Mutating a nanobody against a PilZ domain protein

The target is a PilZ domain protein from Lacipirellula limnantheis, or possibly one domain of it: MLGLSAQANVISSAWEAADERTAMPPSAMGSFFAAMGATPRCAVSRRSFHRYYMRSRALLIQGERVYAVYTTDVSRHGVGFLAPRQLLPHERWTLQMFSGAKYEVLIKRCRRQSNQCFACGGRFTPASAPTAPSASLP

The starting binder is a nanobody, numbered sequentially rather than by an antibody scheme: QVQLVESGGGLVQSGDSLRLSCTASGRLSSIGLLGWYRQAPGKRRELVADIFDFGLTNYADSVKGRFTISRDNTKDTVYLQMNSLKPEDTAVYYCNAARLNSGADYWGKGTQVTVSS

Predicted complex (target, then binder):
């Protein structure tokens, strides 16, 4: 079993070798990673739970497909992130943090921001049981 | 199922420190989000601090710089170190555990913290 620093190195290598990687304008990179704390509340917020900035690299994995993404925010119910291509609602993906933690995420929204940059949101879901393979057939 | 038991509350003077502990009957390593909430008389329960299993910590503005949340998964315990206590911190403090992937939510019974001037 890998320690945290060894896991981070493996994940960082996978991030650099991902099938596609999110493109973010270089001028935005510094301010992106500086955002911290609770996100502003929108006028239609249900106020269920706090949502916080979480600005880091992560992997988005489905079968053999691996995308390099940037997380944007998190709550107890879900996560926001920037992805390199459009994701469809109800798709299921594994989000792996550089800590090594993995979460199954159900896609709820995805909006193009710029070339190779889509702002996505998903909800955490229970992990699928291995006895129910979903997309192994044509 | 997770049962949570808080301890460490009490009566203290303004400026004192207290450390709250919350011990779980189950393994905390499987809990994605742990937090401390407080409820003063006549007020709604409010988030004080929480900590995700991947390390992100968050604090209410009123306690930033004074309170520190931490977790020790080997002891199945989450802590709230409260420094520079004020009378406004007087409340019942509740431990909360939430599983991110299932939405399951567990609460402790609470521990009273009273800060006199």
């Amino acid at each position: 079993m890998l320690g945290l620093s060894a896991q981070a190195n493996v994940i960082s290598s996978a991030w650099e070798a991902a099938d596609e990687r999110t493109a973010m304008p270089p001028s935005a990179m510094g301010s992106f990673f500086a955002a911290m704390g609770a996100t502003p509340r929108c006028a239609v917020s249900r106020r269920s739970f706090h949502r916080y900035y979480m600005r880091s690299r992560a992997l988005l994995i489905q079968g053999e497909r691996v995308y390099a993404v940037y997380t944007t925010d998190v709550s107890r119910h879900g996560v926001g992130f920037l992805a390199p291509r459009q994701l469809l609602p109800h798709e299921r993906w594994t989000l792996q943090m550089f800590s090594g933690a993995k979460y199954e995420v159900l896609i709820k929204r995805c909006r193009r921001q710029s070339n190779q940059c889509f702002a996505c949101g998903g909800r955490f879901t229970p992990a699928s049981a291995p006895t129910a393979p979903s997309a192994s057939l044509p | 199922q997770v049962q949570l038991v808080e301890s460490g509350g009490g009566l203290v003077q303004s400026g004192d420190s207290l450390r709250l502990s919350c011990t779980a009957s189950g393994r905390l390593s499987s809990i994605g989000l742990l937090g401390w909430y407080r409820q003063a008389p006549g007020k709604r329960r409010e988030l004080v601090a929480d900590i995700f299993d991947f390390g992100l910590t968050n604090y209410a503005d009123s306690v930033k710089g004074r309170f520190t949340i931490s977790r020790d998964n080997t002891k199945d315990t989450v802590y709230l170190q409260m420094n520079s206590l004020k009378p406004e911190d007087t409340a019942v403090y509740y431990c909360n555990a939430a599983r991110l992937n299932s939405g399951a939510d567990y609460w402790g019974k609470g521990t009273q913290v009273t800060v006199s001037s």

All structures and binding outcomes here are computed, and experiments might show otherwise.

The first design makes D50F and F52Q in the binder's CDR2. D50 hydrogen-bonds to target Y52, while F52 rests against target V74 and S75. Against the target, the pair makes for a much worse predicted binder than the starting sequence, which is the running best. The variant cannot be placed reliably. Phenylalanine cannot keep the hydrogen bond and glutamine gives up an aromatic face, so either could be responsible.

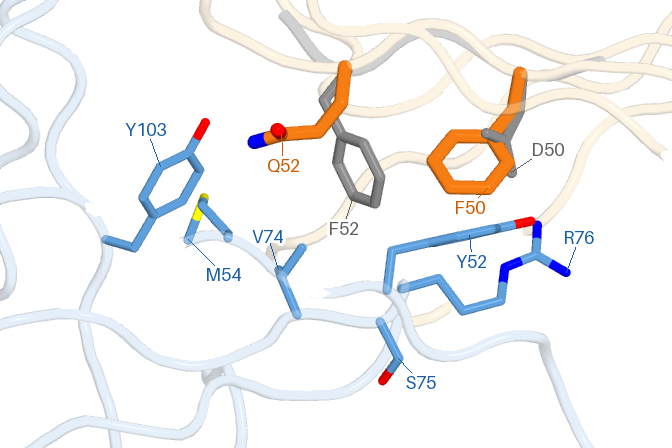
D50F and F52Q overlaid on the earlier pose near target Y52, V74 and S75, with old side chains gray, new ones orange and target residues blue. Throughout, dashed lines are the polar contacts of just the one model drawn; the discussion ignores those that don't recur across predictions.

The next design combines L33F in CDR1 with L100W and D105Y in CDR3. Binder L33 grazes target R76, L100 lies against target R76, Y103 and F124, and D105 forms a salt bridge with that arginine. Computed binding is far weaker, with no dependable pose. Three larger aromatic side chains may crowd R76, which also loses its charge partner.

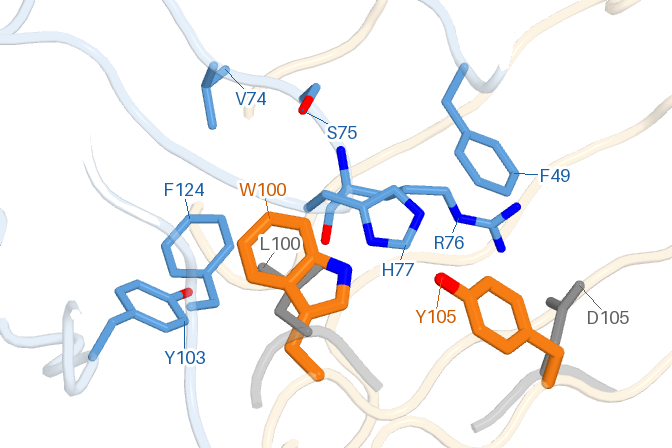
L100W and D105Y overlaid on the earlier pose near target R76, Y103 and F124.

L56I and L100V alter two binder leucines, the first touching target M54 and the second target R76, Y103 and F124. Their predicted effect on binding, relative to the running best, is to reduce it sharply. No clear arrangement emerges. Both replacements stay hydrophobic but branch closer to the backbone, which suggests that shape matters at one or both sites.

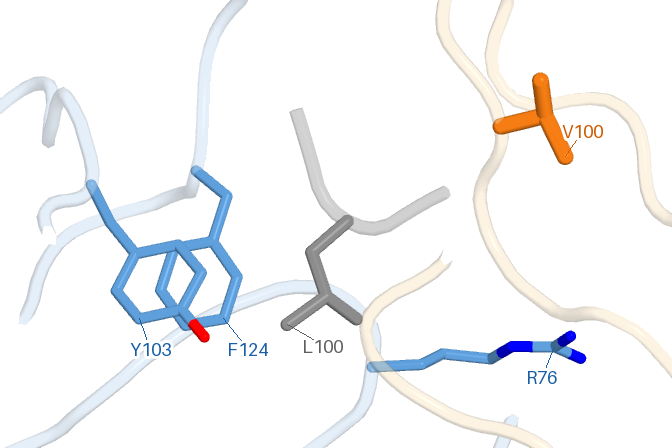
L100V overlaid on the earlier pose near target R76, Y103 and F124.

Another design pairs L33G with D50I, changing the binder's light contact with target R76 and its hydrogen bond to target Y52. If tested, it is expected to come out far behind the running best. Its placement is uncertain. Isoleucine, like phenylalanine, offers the tyrosine no polar partner, though glycine may also loosen CDR1.

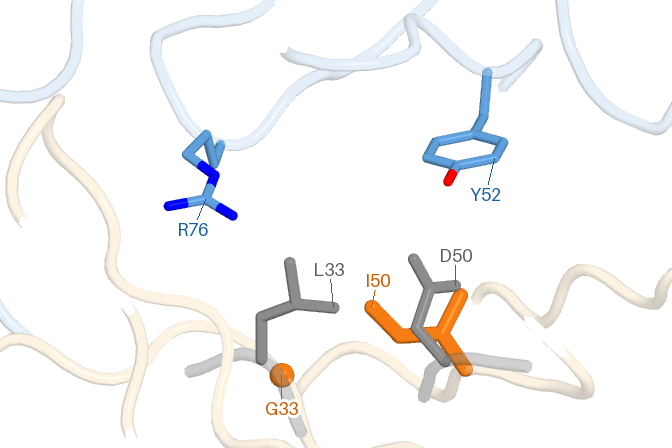
L33G and D50I with target Y52 and R76.

L56W and N58E replace the CDR2 residues that meet target M54 and Y52, respectively. Binding-wise, the variant is predicted to be severely impaired, and it settles into no trustworthy pose. Tryptophan may be too bulky beside the methionine, or the longer, charged glutamate may sit poorly by the tyrosine.

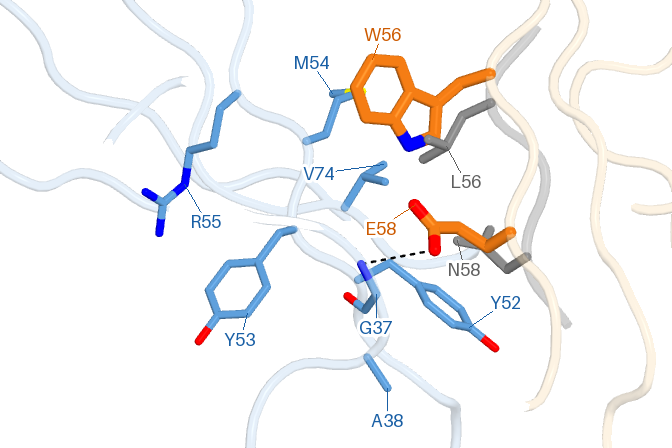
L56W and N58E with target Y52, Y53 and M54.

F54L changes only the CDR2 phenylalanine that nestles among target M54, V74, M97 and Y103. This makes for a much worse binder in the model, with no well-defined complex. Here the loss belongs to a single mutation. Leucine is also nonpolar, so the patch probably needs the size and flat face of a ring, which suit methionine and tyrosine neighbors.

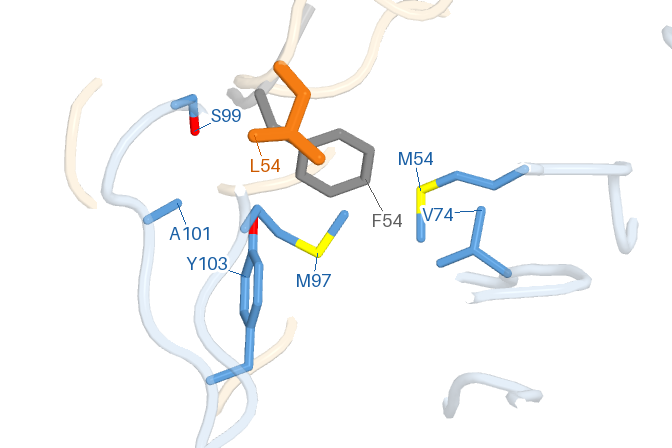
F54L with target M54, V74, M97 and Y103.

F54R alters the same binder residue, together with L100I at the contact with target R76, Y103 and F124. The calculation gives far weaker binding and leaves the pose unresolved. Arginine would put a charge into a largely nonpolar patch while again removing the ring, although L100I may contribute.

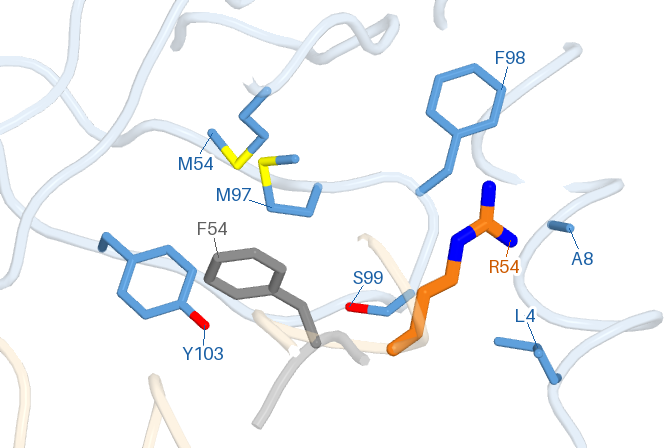
F54R with target M54, M97 and Y103.

The following design carries F52T and N101Y. Binder F52 covers target V74 and S75, and N101 in CDR3 touches target T125. The pair is predicted to reduce binding greatly, and the nanobody finds no convincing position. Threonine may be too small to cover the strand as phenylalanine does, but the added tyrosine is an equally open suspect.

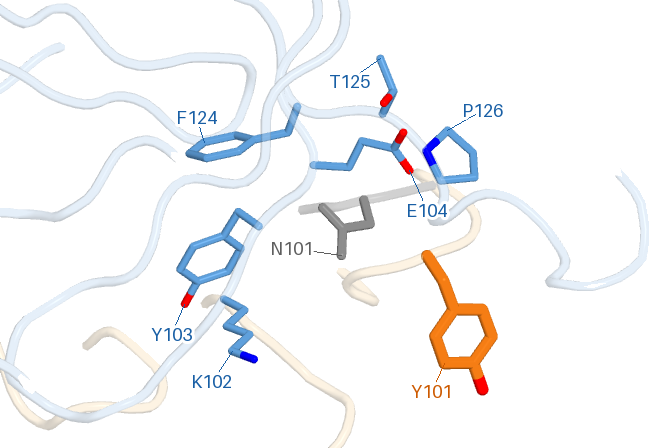
N101Y overlaid on the earlier pose near target Y103, F124 and T125.

L56P, N58D and A98E change binder residues that touch target M54, Y52 and, faintly, R76, in that order. In an experiment, this design would be expected to fall behind the running best. The modelled loss is less severe than the earlier ones, though the pose is still unreliable. Proline may strain the CDR2 backbone, and the two new acids may pay for shedding water without finding partners.

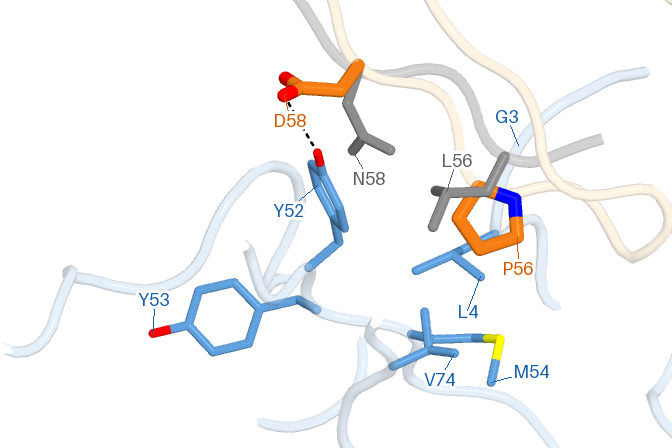
L56P and N58D with target Y52, Y53 and M54.

The next design joins L56I to A98D and N101S, at the binder's contacts with target M54, R76 (a marginal one) and T125. Predicted binding is heavily impaired, with no secure placement. An acid near R76 might seem attractive, but neither design with one at binder position 98 gains. The accompanying mutations prevent a firm verdict on it.

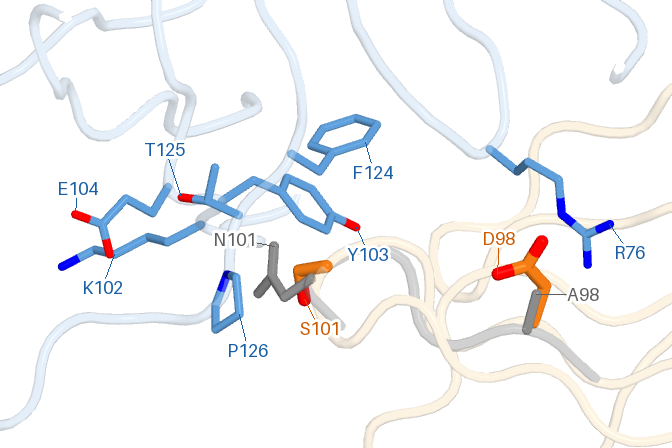
A98D and N101S overlaid on the earlier pose near target R76 and T125.

I31F changes a CDR1 residue that has no consistent contact with the target. It makes for a better predicted binder, and this design becomes the running best. The phenylalanine has no consistent contact either, so the interface does not explain the gain. An indirect effect on loop shape is possible.

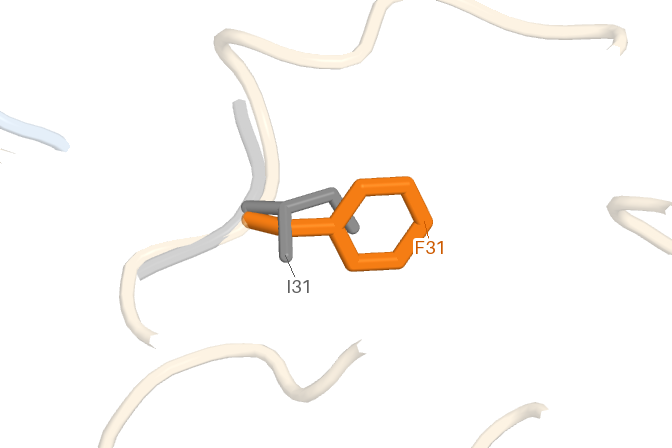
I31F, with the old binder overlaid on the new pose and no target residue near enough to draw.

With I31F retained, L33N and F52L are introduced. Binder L33 just reaches target R76, and F52 now contacts target Y52 as well as V74 and S75. Computed binding is much weaker, and the complex is poorly defined. Leucine may not span what the ring covers, while asparagine makes a nonpolar position polar.

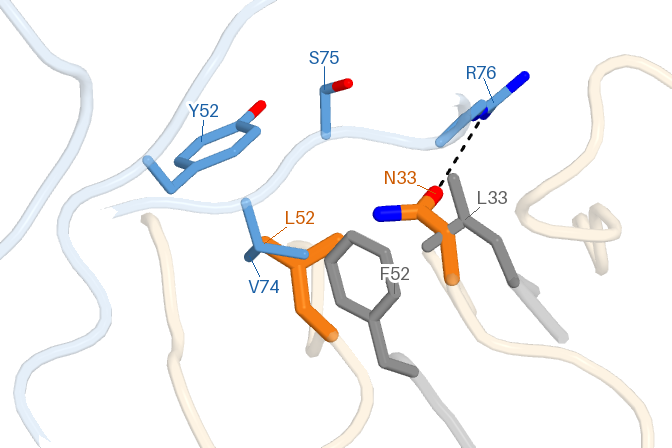
L33N and F52L with target Y52, V74, S75 and R76.

N58G and R99E come next. Binder N58 leans on target Y52, and R99 in CDR3 only brushes target R76. Relative to the running best, the pair is predicted to improve binding, and both mutations are carried forward. The pose shifts, leaving G58 and E99 in only faint contact with those same target residues. Binder N101 gains hydrogen bonds to the backbone of target E104 and T125, while binder D53 stops packing against target Y103. Reversing the charge near R76 may relieve repulsion, and glycine may give CDR2 room to settle, but the two effects cannot be separated.

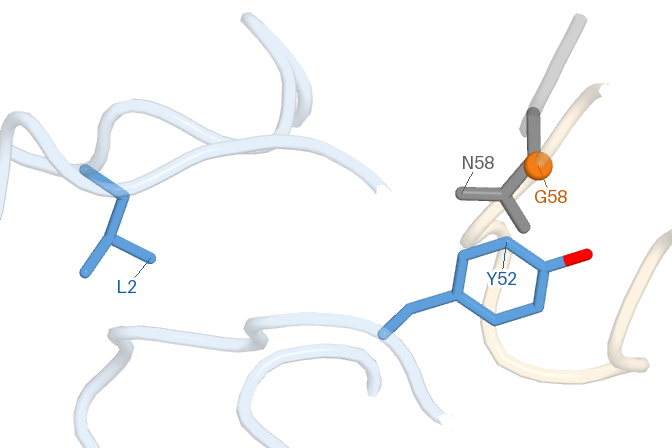
N58G with target L2 and Y52.

The following design adds L56V and L100F. Binder L56 now touches target L4 and M54, and L100 still meets target R76, Y103 and F124. If tested, it should finish well behind the running best, according to the model. V56 keeps only M54, whereas F100 keeps all three partners. In a shifted pose, binder Y37 and N96 gain hydrogen bonds to target R76, and N101 gains one between its backbone and that of target A127. However, binder D50 loses its bond to target Y52, and N101 lets go of target T125. The altered shapes may displace the nanobody, trading useful contacts for poorer ones.

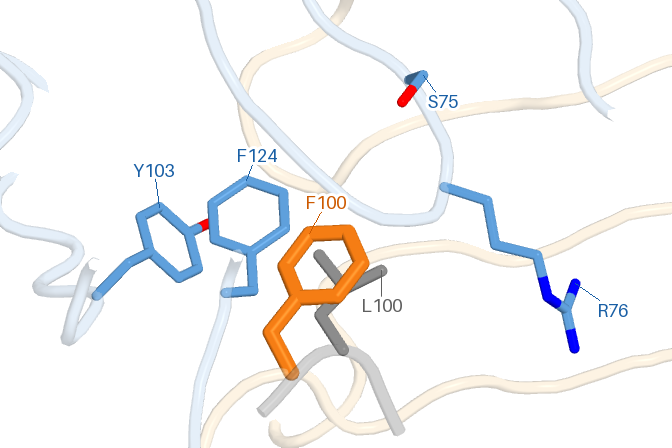
L100F with target R76, Y103 and F124.

L56R and D105T replace the binder leucine beside target L4 and M54 and the aspartate that, in the running best, only skims target R76. The variant's binding is predicted to be badly impaired, with no credible pose. Arginine seems ill suited to two nonpolar neighbors, and threonine removes a negative charge near R76.

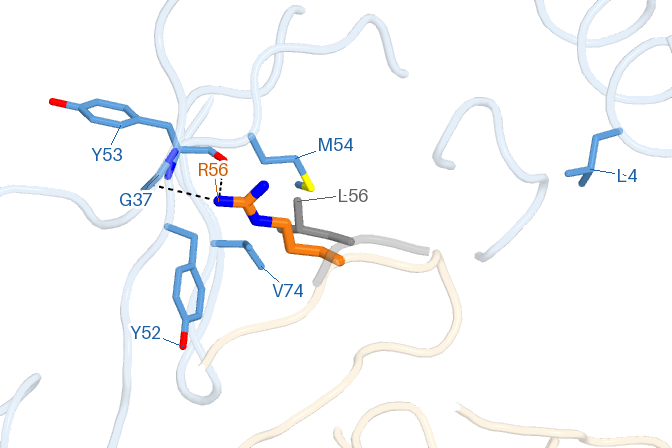
L56R with target L4, Y52 and M54.

F52L and L56P now appear together, at the binder's contacts with target Y52, V74 and S75 and with target L4 and M54. They make for a far worse modelled binder whose position remains undetermined. Each has already appeared in a losing design, never alone, so the missing ring and the constrained backbone both remain plausible causes.

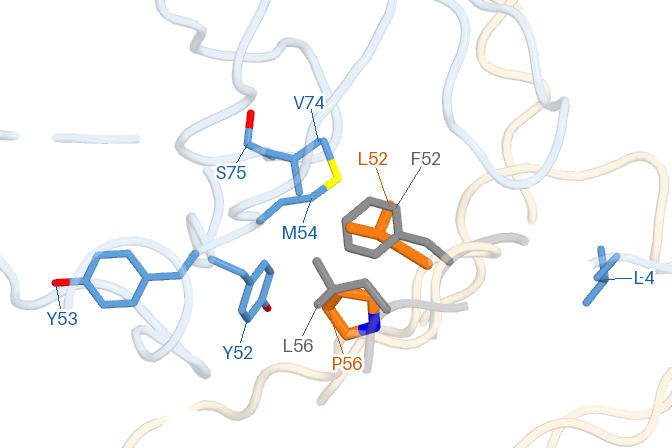
F52L and L56P with target Y52, M54, V74 and S75.

Another design makes N96L, L100M and N101R in CDR3. Binder N96 has no regular partner, and L100 lies against target R76, Y103 and F124. N101 touches target Y103, E104 and T125, hydrogen-bonding to the backbone of the latter two. Computed binding is tighter, and this becomes the running best. Binder L96 and L33 both pick up target F49. M100 keeps target Y103 and F124, while R101 lies along Y103 and hydrogen-bonds to the backbone of target K102. The new hydrophobic contact around F49 may help, and flexible, unbranched methionine may fit where branched or aromatic replacements did not. No one mutation can be credited.

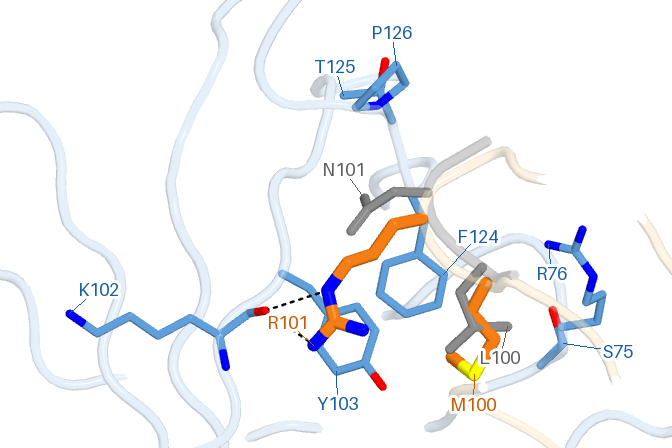
L100M and N101R with target K102, Y103 and F124.

The best design overall therefore carries I31F, N58G, N96L, R99E, L100M and N101R. It is predicted to bind far better than the start, with moderate confidence in its interface. Its sequence is: QVQLVESGGGLVQSGDSLRLSCTASGRLSSFGLLGWYRQAPGKRRELVADIFDFGLTGYADSVKGRFTISRDNTKDTVYLQMNSLKPEDTAVYYCLAAEMRSGADYWGKGTQVTVSS

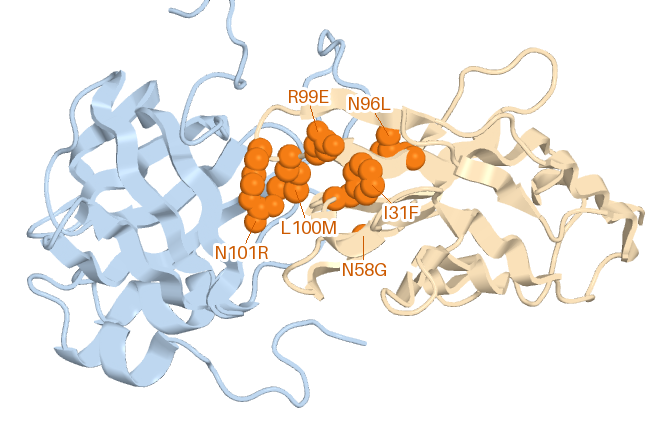
The final complex, with the target pale blue, the binder pale orange and side chains that differ from the start as orange spheres.

For this target, the predictions favor a largely hydrophobic CDR2 surface with polar anchors. The clearest preference is for binder F54 among target M54, V74, M97 and Y103. Beside it, they favor F52 over target Y52, V74 and S75, L56 against target Y52 and M54, and the hydrogen bonds from binder D50 and D53 to target Y52 and Y103, respectively. In the framework, binder L47 meets target H50, and Y37 bonds to the backbone of target S48.

Elsewhere, the favored design sets leucines at binder positions 33 and 96 against target F49, methionine at 100 against target Y103 and F124, and arginine at 101 by target K102 and Y103. Target R76 is held by a salt bridge from binder D105, hydrogen bonds from the backbone at E99 and G103, and contact with L33 and A98. Binder F31 and G58 are worth keeping, though their roles are unclear.

The predictions argue against removing either CDR2 ring, making D50 nonpolar, or replacing L33, L56 or D105. They also disfavor acids at binder positions 58 and 98, and valine, isoleucine or aromatic residues at 100. Apart from the warning about F54, these cautions rest on combined mutations and remain tentative.